# Changing a minibinder against a bacterial four-helix bundle protein

The target is a four-helix bundle protein from bacteria.

Target sequence: MQNLRNDLSERLLEFAANTIKLGARLGRTAAGRHVAGQLMRSGTSSGANYEEACGAESRPDFIHKLQIVLKEVKEPLYWLRLIQKASLIHPADQNLSALLQEATELANIVAKSIITARTPR

Starting binder: MRKEIEKAMSEYFKELLDKSGLSVSDKMAFMIEFRWEVKQLTDEEIEEFDKNGFEEWVKSLFEELKKALE

The predicted pose of the binder on its target:
Amino acid sequence: MQNLRNDLSERLLEFAANTIKLGARLGRTAAGRHVAGQLMRSGTSSGANYEEACGAESRPDFIHKLQIVLKEVKEPLYWLRLIQKASLIHPADQNLSALLQEATELANIVAKSIITARTPR
Amino acid sequence: MRKEIEKAMSEYFKELLDKSGLSVSDKMAFMIEFRWEVKQLTDEEIEEFDKNGFEEWVKSLFEELKKALE
């Protein structure tokens, strides 16, 4: 019940905050600093694009903007997978696995919302 | 008046979701569509729902979204 009251906007904001926190742990090497920058940039952009989608004034515009959000949520997923593959953070790290799972779930939610937005009315 | 009717419509839609057996991700997707659909309603349409009720409209949207996911 309470999870249905949590706005996707709030989940995306929390996701962005957590990508910033994770990125702060990557500063020990030049590769880590590069990946941290990319993760933080991409992790913060998806929520802003979702706010634009919420303001869409037609169904085709709504669908188009949700497609942009889907693309934007998938980008931090790439950087998180790279952190894992390159062992920049221990692969058993709970915060890393939680962010991988959340990015995947957010992408799934947005993909499903595009399907529902295409419903004829 | 508009905020009160929108809140009542949302609570009814959430009741339909709670009884549906849908996954959490499906429920969130339905909620995204519902909120956008309600935002598109004119003040006149909201006034009509206040006078004549909104349950048929909300239930119809819910059933159409279920078909979209089949």

Every structure and outcome here is a computer prediction, not a laboratory measurement.

## Design 1

Binder Ala29 rests against target Lys112 and Ser113, and binder Leu61 against target Arg121. What would you expect from methionine in place of Ala29 and glutamate in place of Leu61?

Prediction: Expect much weaker binding, with no reliable bound arrangement. Methionine may be too large for alanine's space, though either change could be responsible. The starting binder stays.

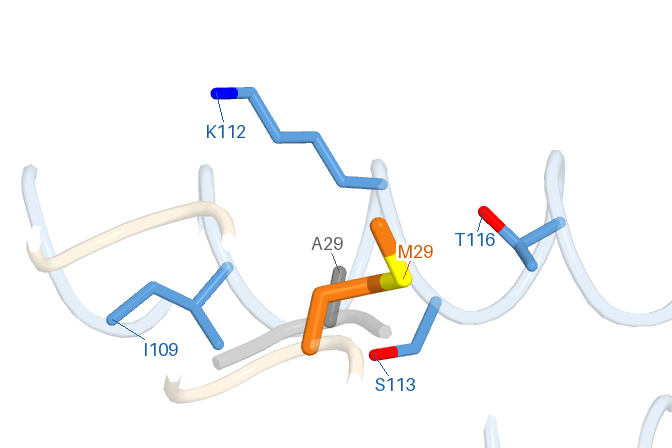
Methionine (orange) in place of Ala29 (gray), with target Ile109, Lys112, Ser113 and Thr116 in blue. In every panel, a dashed line is a polar contact in that particular model; the text follows the consensus of the predictions, so the two can differ.

## Design 2

Binder Asp18 has no stable target contact, while Ala68 touches target Thr119. With asparagine in place of Asp18 and lysine in place of Ala68, would binding strengthen?

Prediction: No, modelled binding stays about the same, and neither change is kept. Asn18 grazes target Leu4. Lys68 hydrogen-bonds to the target backbone at Thr116 and Arg118, but repulsion from nearby target Arg59 may cancel the benefit.

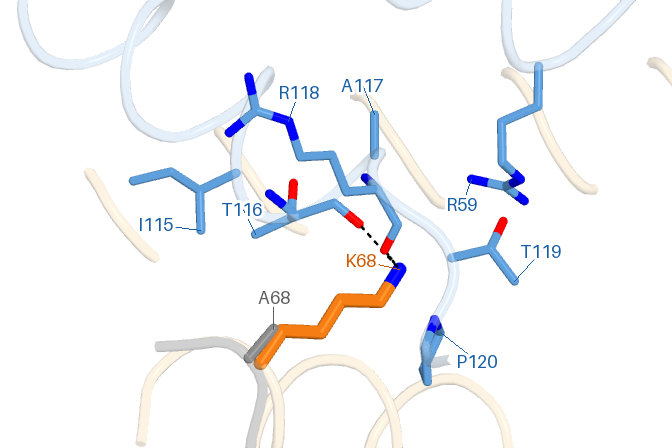
Lysine in place of Ala68, with target Arg59, Thr116, Arg118 and Thr119.

## Design 3

Binder Lys39 hydrogen-bonds to the backbone of target Cys54, and Val58 makes no lasting contact. With arginine in place of Lys39 and alanine in place of Val58, do we lose affinity?

Prediction: No, predicted affinity rises, and both changes carry forward. Arg39 bonds to the target backbone at Cys54 and Ala56 and lies against Gly55. Arginine's branched tip can bridge neighboring carbonyls, a plausible explanation, although Ala58 may contribute.

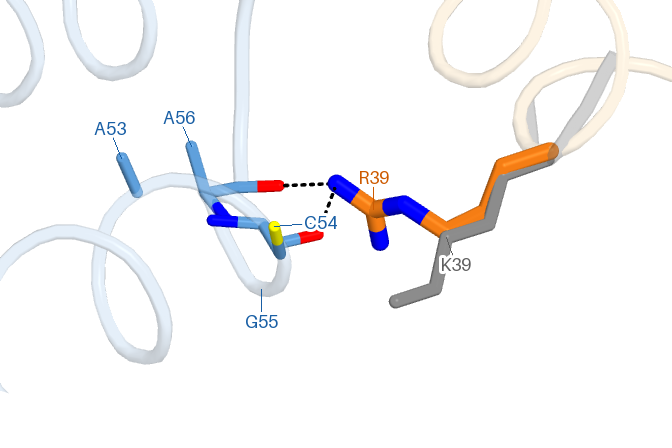
Arginine in place of Lys39, with target Cys54, Gly55 and Ala56.

## Design 4

Binder Ala29 sits against target Lys112 and Ser113, and Phe30 against target Thr116. What would you expect from leucine in place of Ala29 and serine in place of Phe30?

Prediction: Expect far weaker binding, so both are dropped. No convincing complex emerges. Crowding at position 29, loss of the aromatic ring's packing, or both could explain this.

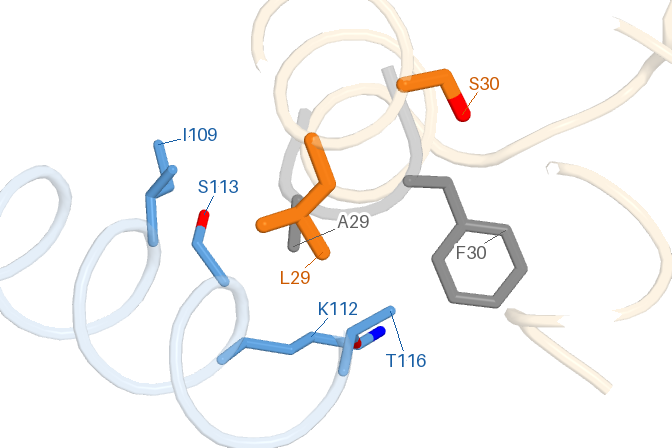
Leucine in place of Ala29 and serine in place of Phe30, with target Lys112, Ser113 and Thr116.

## Design 5

Binder Glu33 forms a salt bridge with target Arg59 and touches target Thr116. Glu48 has no regular partner on the target. Would arginine in place of Glu33 and aspartate in place of Glu48 strengthen binding?

Prediction: Yes, predicted binding is much stronger, making this the best design so far. Arg33 hydrogen-bonds to the target backbone at Thr116, Ala117 and Thr119, where a helix ends. Exposed carbonyls at a helix end suit arginine, which probably outweighs repulsion from target Arg59. Binder Ala29 also gains a backbone hydrogen bond to target Thr116. Asp48 makes no steady contact, though its effect is not tested separately.

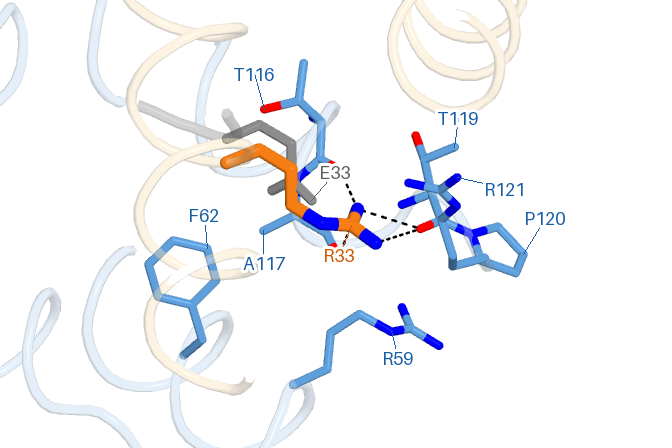
Arginine in place of Glu33, with target Arg59, Thr116, Ala117 and Thr119.

## Design 6

Binder Arg35 touches target Leu4 and Arg5, and Arg39 now only brushes target Cys54 and Gly55. Binder Trp36 covers target Ser58, Arg59 and Phe62 and bonds to the backbone of Ala56. With lysine in place of Arg35, methionine in place of Trp36 and tryptophan in place of Arg39, do we lose affinity?

Prediction: Yes, computed affinity falls, and none is kept. Met36 still touches target Arg59 and Phe62 but lacks the ring's hydrogen bond, possibly part of the cost. Lys35 and Trp39 meet only the target's first few residues.

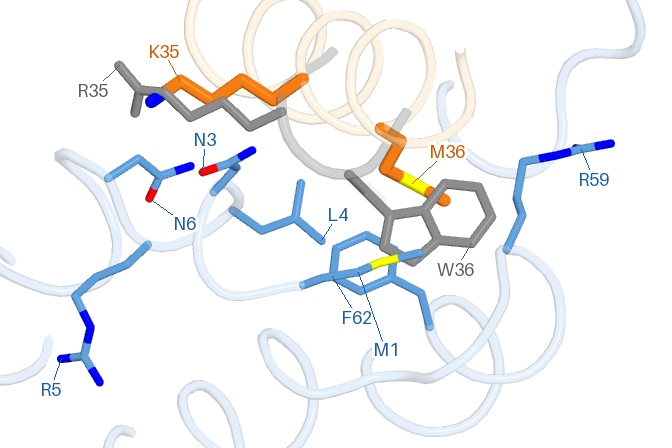
Methionine in place of Trp36 and lysine in place of Arg35, with target Asn3, Leu4, Arg59 and Phe62.

## Design 7

Binder Met9 has no stable contact, Phe30 touches target Thr116, and Arg35 touches target Leu4 and Arg5. What would you expect from leucine in place of Met9, methionine in place of Phe30 and asparagine in place of Arg35?

Prediction: Expect stronger binding, and all three carry forward. Their own contacts do not explain it: Met30 skims target Thr116, and the others hold nothing steadily. The benefit may be indirect, since binder Glu64 gains a salt bridge with target Arg121 and binder Leu69 reaches target Lys112.

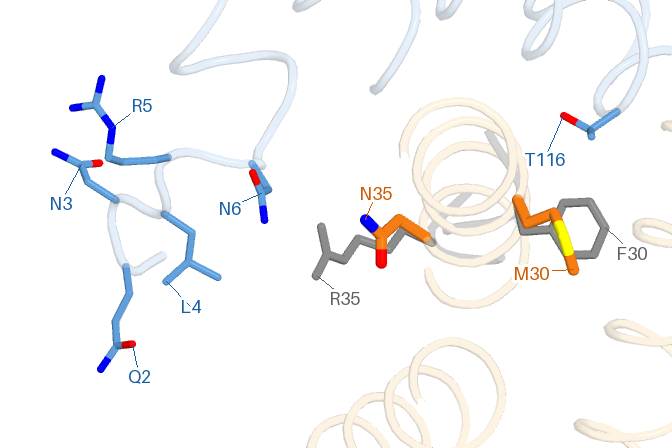
Asparagine in place of Arg35 and methionine in place of Phe30, with target Leu4, Arg5 and Thr116.

## Design 8

Binder Asp26 forms a salt bridge with target Lys112, and Leu61 leans on target Arg121. Would asparagine in place of Asp26 and methionine in place of Leu61 strengthen binding?

Prediction: No, predicted binding is about level, and neither is adopted. Asn26 hydrogen-bonds to target Lys112, suggesting that a neutral polar partner suffices there. Binder Met61 loses contact with target Arg121 and Glu64 loses its salt bridge, with no evident net cost.

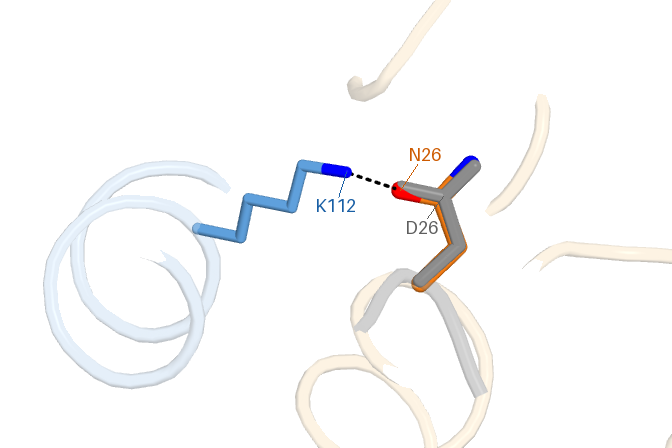
Asparagine in place of Asp26, with target Lys112.

## Design 9

Binder Ala29 touches target Lys112 and bonds through its backbone to target Thr116, while Arg33 holds the target's helix end. With glutamate in place of both Ala29 and Arg33, do we lose affinity?

Prediction: Yes, predicted affinity falls sharply, and both are discarded. The binder finds no dependable placement. Glutamate cannot donate arginine's hydrogen bonds, and at position 29 it may force a charge into a tight space.

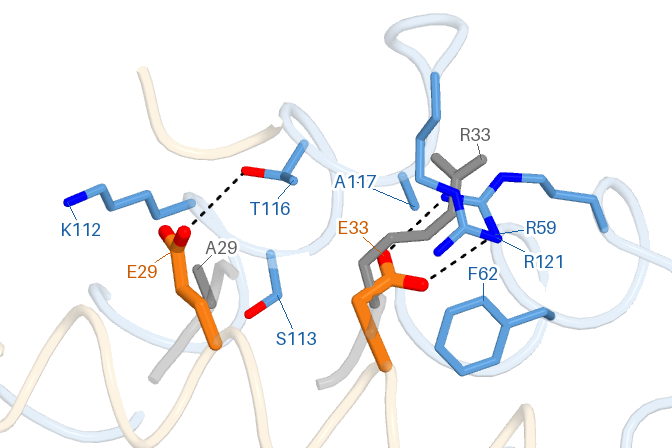
Glutamate in place of both Arg33 and Ala29, with target Arg59, Lys112, Ser113 and Thr116.

## Design 10

Binder Ala68 touches target Thr119, and Leu69 lies across target Lys112, Ile115 and Thr116. What would you expect from asparagine in place of Ala68 and glutamine in place of Leu69?

Prediction: Expect weaker binding, so the best design so far stands. Asn68 adds a hydrogen bond to target Thr119, but Gln69 hardly reaches target Thr116. The lost nonpolar packing probably outweighs the new bond.

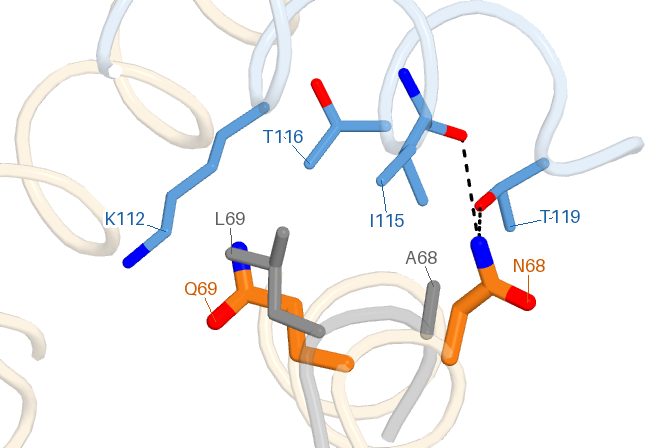
Glutamine in place of Leu69 and asparagine in place of Ala68, with target Lys112, Ile115, Thr116 and Thr119.

## Design 11

Binder Ile32 nestles among target Leu8, Tyr50 and Ser113, and Arg39 bonds to the backbone of target Cys54. Would arginine in place of Ile32 and glutamate in place of Arg39 strengthen binding?

Prediction: No, modelled binding weakens greatly, and neither is kept. Without a trustworthy bound structure, the reasons are tentative: Arg32 would bring charge into a largely nonpolar patch, and Glu39 has no side-chain donor for a backbone carbonyl.

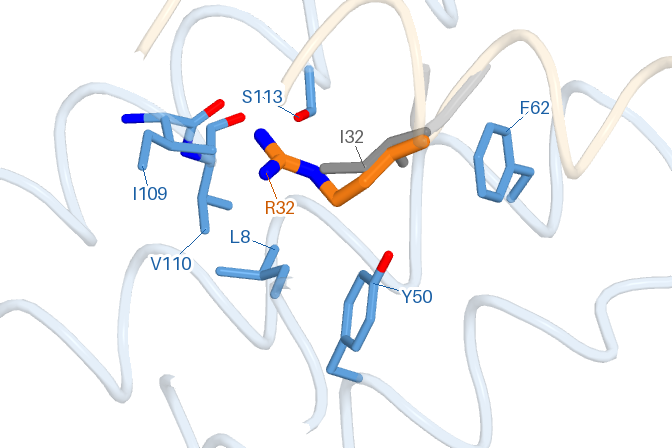
Arginine in place of Ile32, overlaid on the earlier design's pose, with target Leu8, Tyr50, Phe62 and Ser113.

## Design 12

Binder Ser23, in a loop, grazes target Lys112, with which Asp26 forms a salt bridge. Binder Leu65 touches target Thr116 and Thr119. With glutamine in place of Ser23, asparagine in place of Asp26 and proline in place of Leu65, do we lose affinity?

Prediction: No, computed affinity holds about steady, though the changes are not adopted. Gln23 and Asn26 hydrogen-bond to target Lys112, and Pro65 still touches target Thr116. Proline usually disrupts helices but may cost less this near the binder's end.

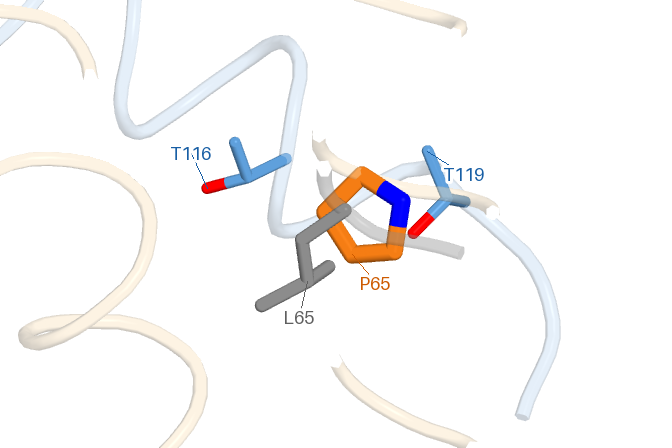
Proline in place of Leu65, with target Thr116 and Thr119.

## Design 13

Binder Ser25 hydrogen-bonds to target Lys112, and Glu37 just reaches target Arg121. What would you expect from aspartate in place of Ser25 and tyrosine in place of Glu37?

Prediction: Expect much weaker binding, so both are dropped. Despite its charge, Asp25 leaves target Lys112 and touches target Ile109. Tyr37 bonds to target Thr119 and Arg121, but binder Ile32 loses target Tyr50 and binder Arg33 loses its bond to target Ala117. The binder helix may have shifted into a poorer fit.

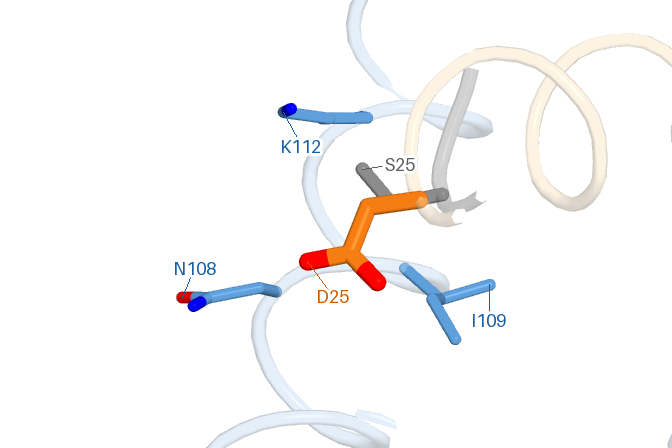
Aspartate in place of Ser25, with target Asn108, Ile109 and Lys112.

## Design 14

Binder Ile32 contacts target Leu8, Tyr50 and Ser113, and Arg33 bonds to the target's helix end. Would tyrosine in place of Ile32 and valine in place of Arg33 strengthen binding?

Prediction: No, predicted binding is far weaker, and neither stays. Tyr32 meets target Tyr50, Cys54, Phe62 and Leu66, while Val33 meets target Ser113, Thr116 and Ala117. This packing apparently cannot replace arginine's hydrogen bonds, and tyrosine's bulk may also displace the binder.

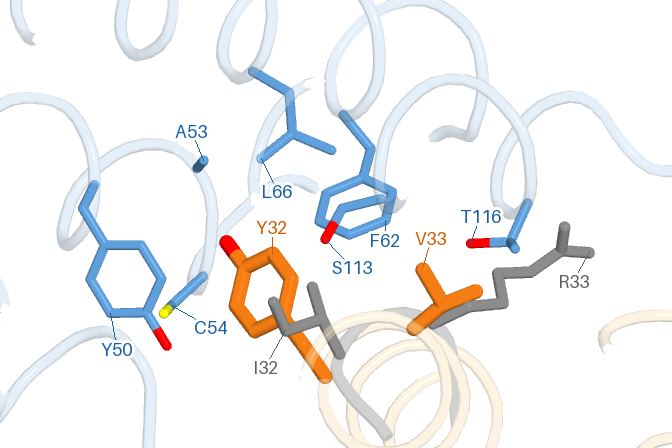
Tyrosine in place of Ile32 and valine in place of Arg33, with target Tyr50, Phe62, Ser113 and Thr116.

## Design 15

Binder Arg39 bonds to the backbone of target Cys54, and Glu64 pairs with the charge of target Arg121. With glutamine in place of both Arg39 and Glu64, do we lose affinity?

Prediction: No, predicted affinity is roughly unchanged, and the best design so far remains. Each glutamine hydrogen-bonds to the same partner as its predecessor, so polar contact may matter more than charge at these positions.

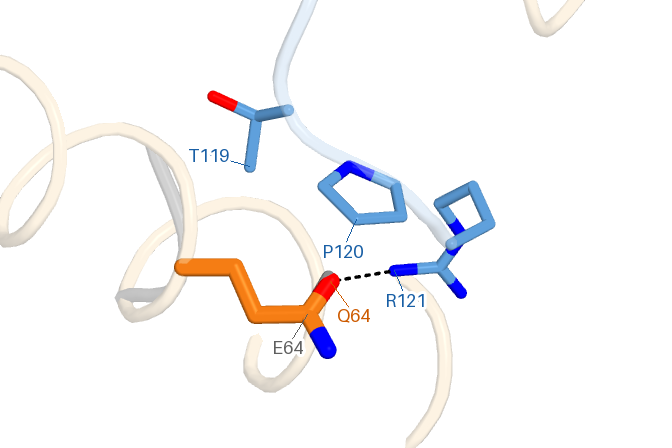
Glutamine in place of Glu64, with target Thr119, Pro120 and Arg121.

## Design 16

Binder Ala29 lies against target Lys112 and bonds to target Thr116, while Arg33 engages the backbone of target Thr116, Ala117 and Thr119. What would you expect from aspartate in place of Ala29 and glutamine in place of Arg33?

Prediction: Expect a large drop in binding, so neither is retained. Asp29 bonds to target Ser113 and Thr116, and Gln33 to the backbone of target Ser113. However, arginine's bonds are gone, and binder Ser25 and Asp26 no longer press against target Lys112, perhaps because the larger residue at 29 pushes them away.

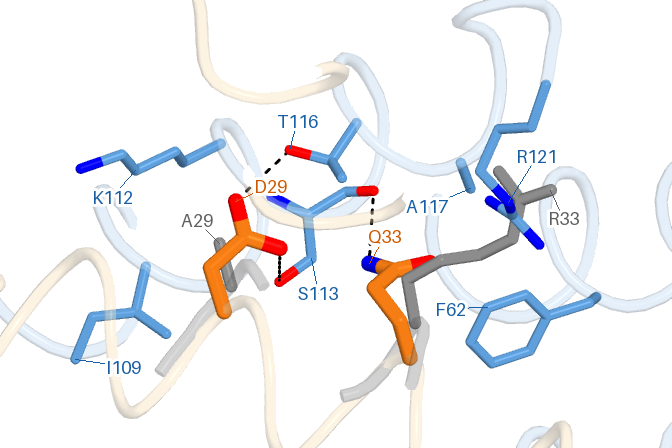
Glutamine in place of Arg33 and aspartate in place of Ala29, with target Lys112, Ser113, Thr116 and Ala117.

## Design 17

Binder Arg33 caps the target helix with hydrogen bonds, and Ser60 lightly touches target Arg121. Would leucine in place of Arg33 and proline in place of Ser60 strengthen binding?

Prediction: No, modelled binding weakens, and both are set aside. Leu33 fits against target Phe62, Thr116 and Ala117 but cannot supply the cap. Pro60 has no stable target contact and may distort its own helix, so either change could contribute.

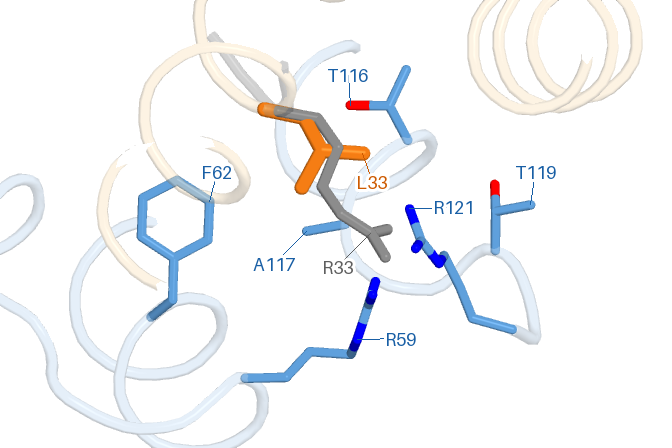
Leucine in place of Arg33, with target Phe62, Thr116 and Ala117.

## Design 18

Binder Arg33 holds the target's helix end, Trp36 contacts target Ala56, Ser58, Arg59 and Phe62, and Ala68 touches target Thr119. With glutamate in place of Arg33, leucine in place of Trp36 and serine in place of Ala68, do we lose affinity?

Prediction: Yes, computed affinity falls steeply, and none is kept. Glu33 forms a salt bridge with target Arg59 and Ser68 bonds to target Thr119, while Leu36 retains only target Phe62. The lost backbone bonds and broad tryptophan packing probably outweigh these gains.

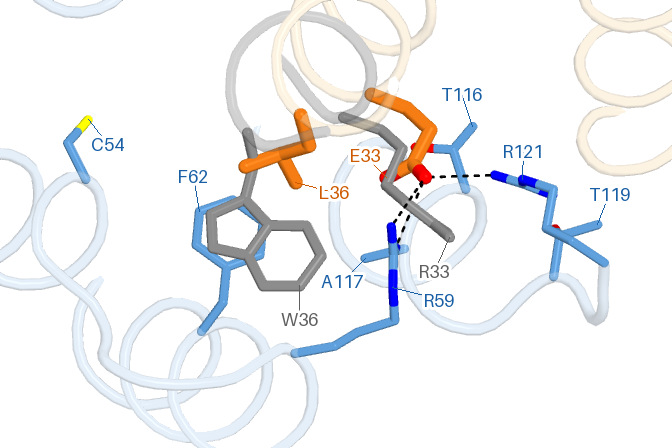
Glutamate in place of Arg33 and leucine in place of Trp36, with target Arg59, Phe62 and Thr116.

## Design 19

Binder Asp26 forms a salt bridge with target Lys112, and Ala68 rests on target Thr119. What would you expect from isoleucine in place of Asp26 and leucine in place of Ala68?

Prediction: Expect weaker binding, so both are dropped. Each still touches the same partner, but target Lys112 loses the salt bridge and its hydrogen bond with binder Ser25. Since designs with Asn26 hold their ground, lost polarity is a plausible cause, although the bulk of Leu68 may matter too.

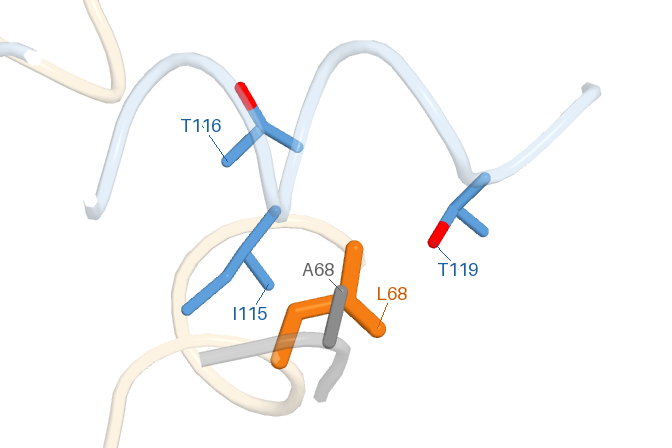
Leucine in place of Ala68, with target Ile115, Thr116 and Thr119.

## The best design overall

Design 7 comes out best and is predicted to bind far more strongly than the starting binder. It carries Arg39 and Ala58 from design 3, Arg33 and Asp48 from design 5, and its own Leu9, Met30 and Asn35.

Final sequence: MRKEIEKALSEYFKELLDKSGLSVSDKMAMMIRFNWEVRQLTDEEIEDFDKNGFEEWAKSLFEELKKALE

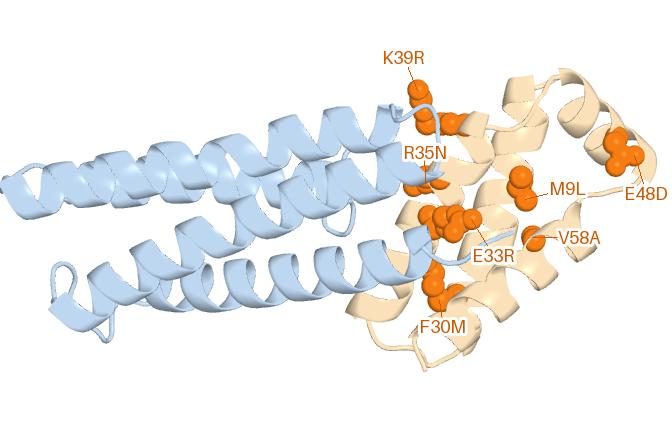
The final complex, with the target pale blue, the binder pale orange and side chains that differ from the start as orange spheres.

## What this target wants from a binder

The predictions favor an interface carried by the binder's second helix, though each position's role is inferred from combined changes. At its center they favor small alanine at 29, nonpolar isoleucine at 32 against target Leu8 and Tyr50, and arginine at 33 to bond with the target's helix end. Tryptophan at 36 adds broad packing against target Arg59 and Phe62 and a hydrogen bond to the target backbone.

Around this center, they favor polar side chains: serine at 25 and aspartate or asparagine at 26 for target Lys112, and arginine or glutamine at 39 for the backbone of target Cys54. On the binder's fourth helix, they favor leucine at 69 for nonpolar packing, while 64 accepts glutamate or glutamine.

The predictions argue against enlarging binder position 29, putting charge or an aromatic ring at 32, replacing Arg33, shrinking Trp36, or making 26 nonpolar or 69 polar. New salt bridges and hydrogen bonds do not rescue the designs that disturb the center.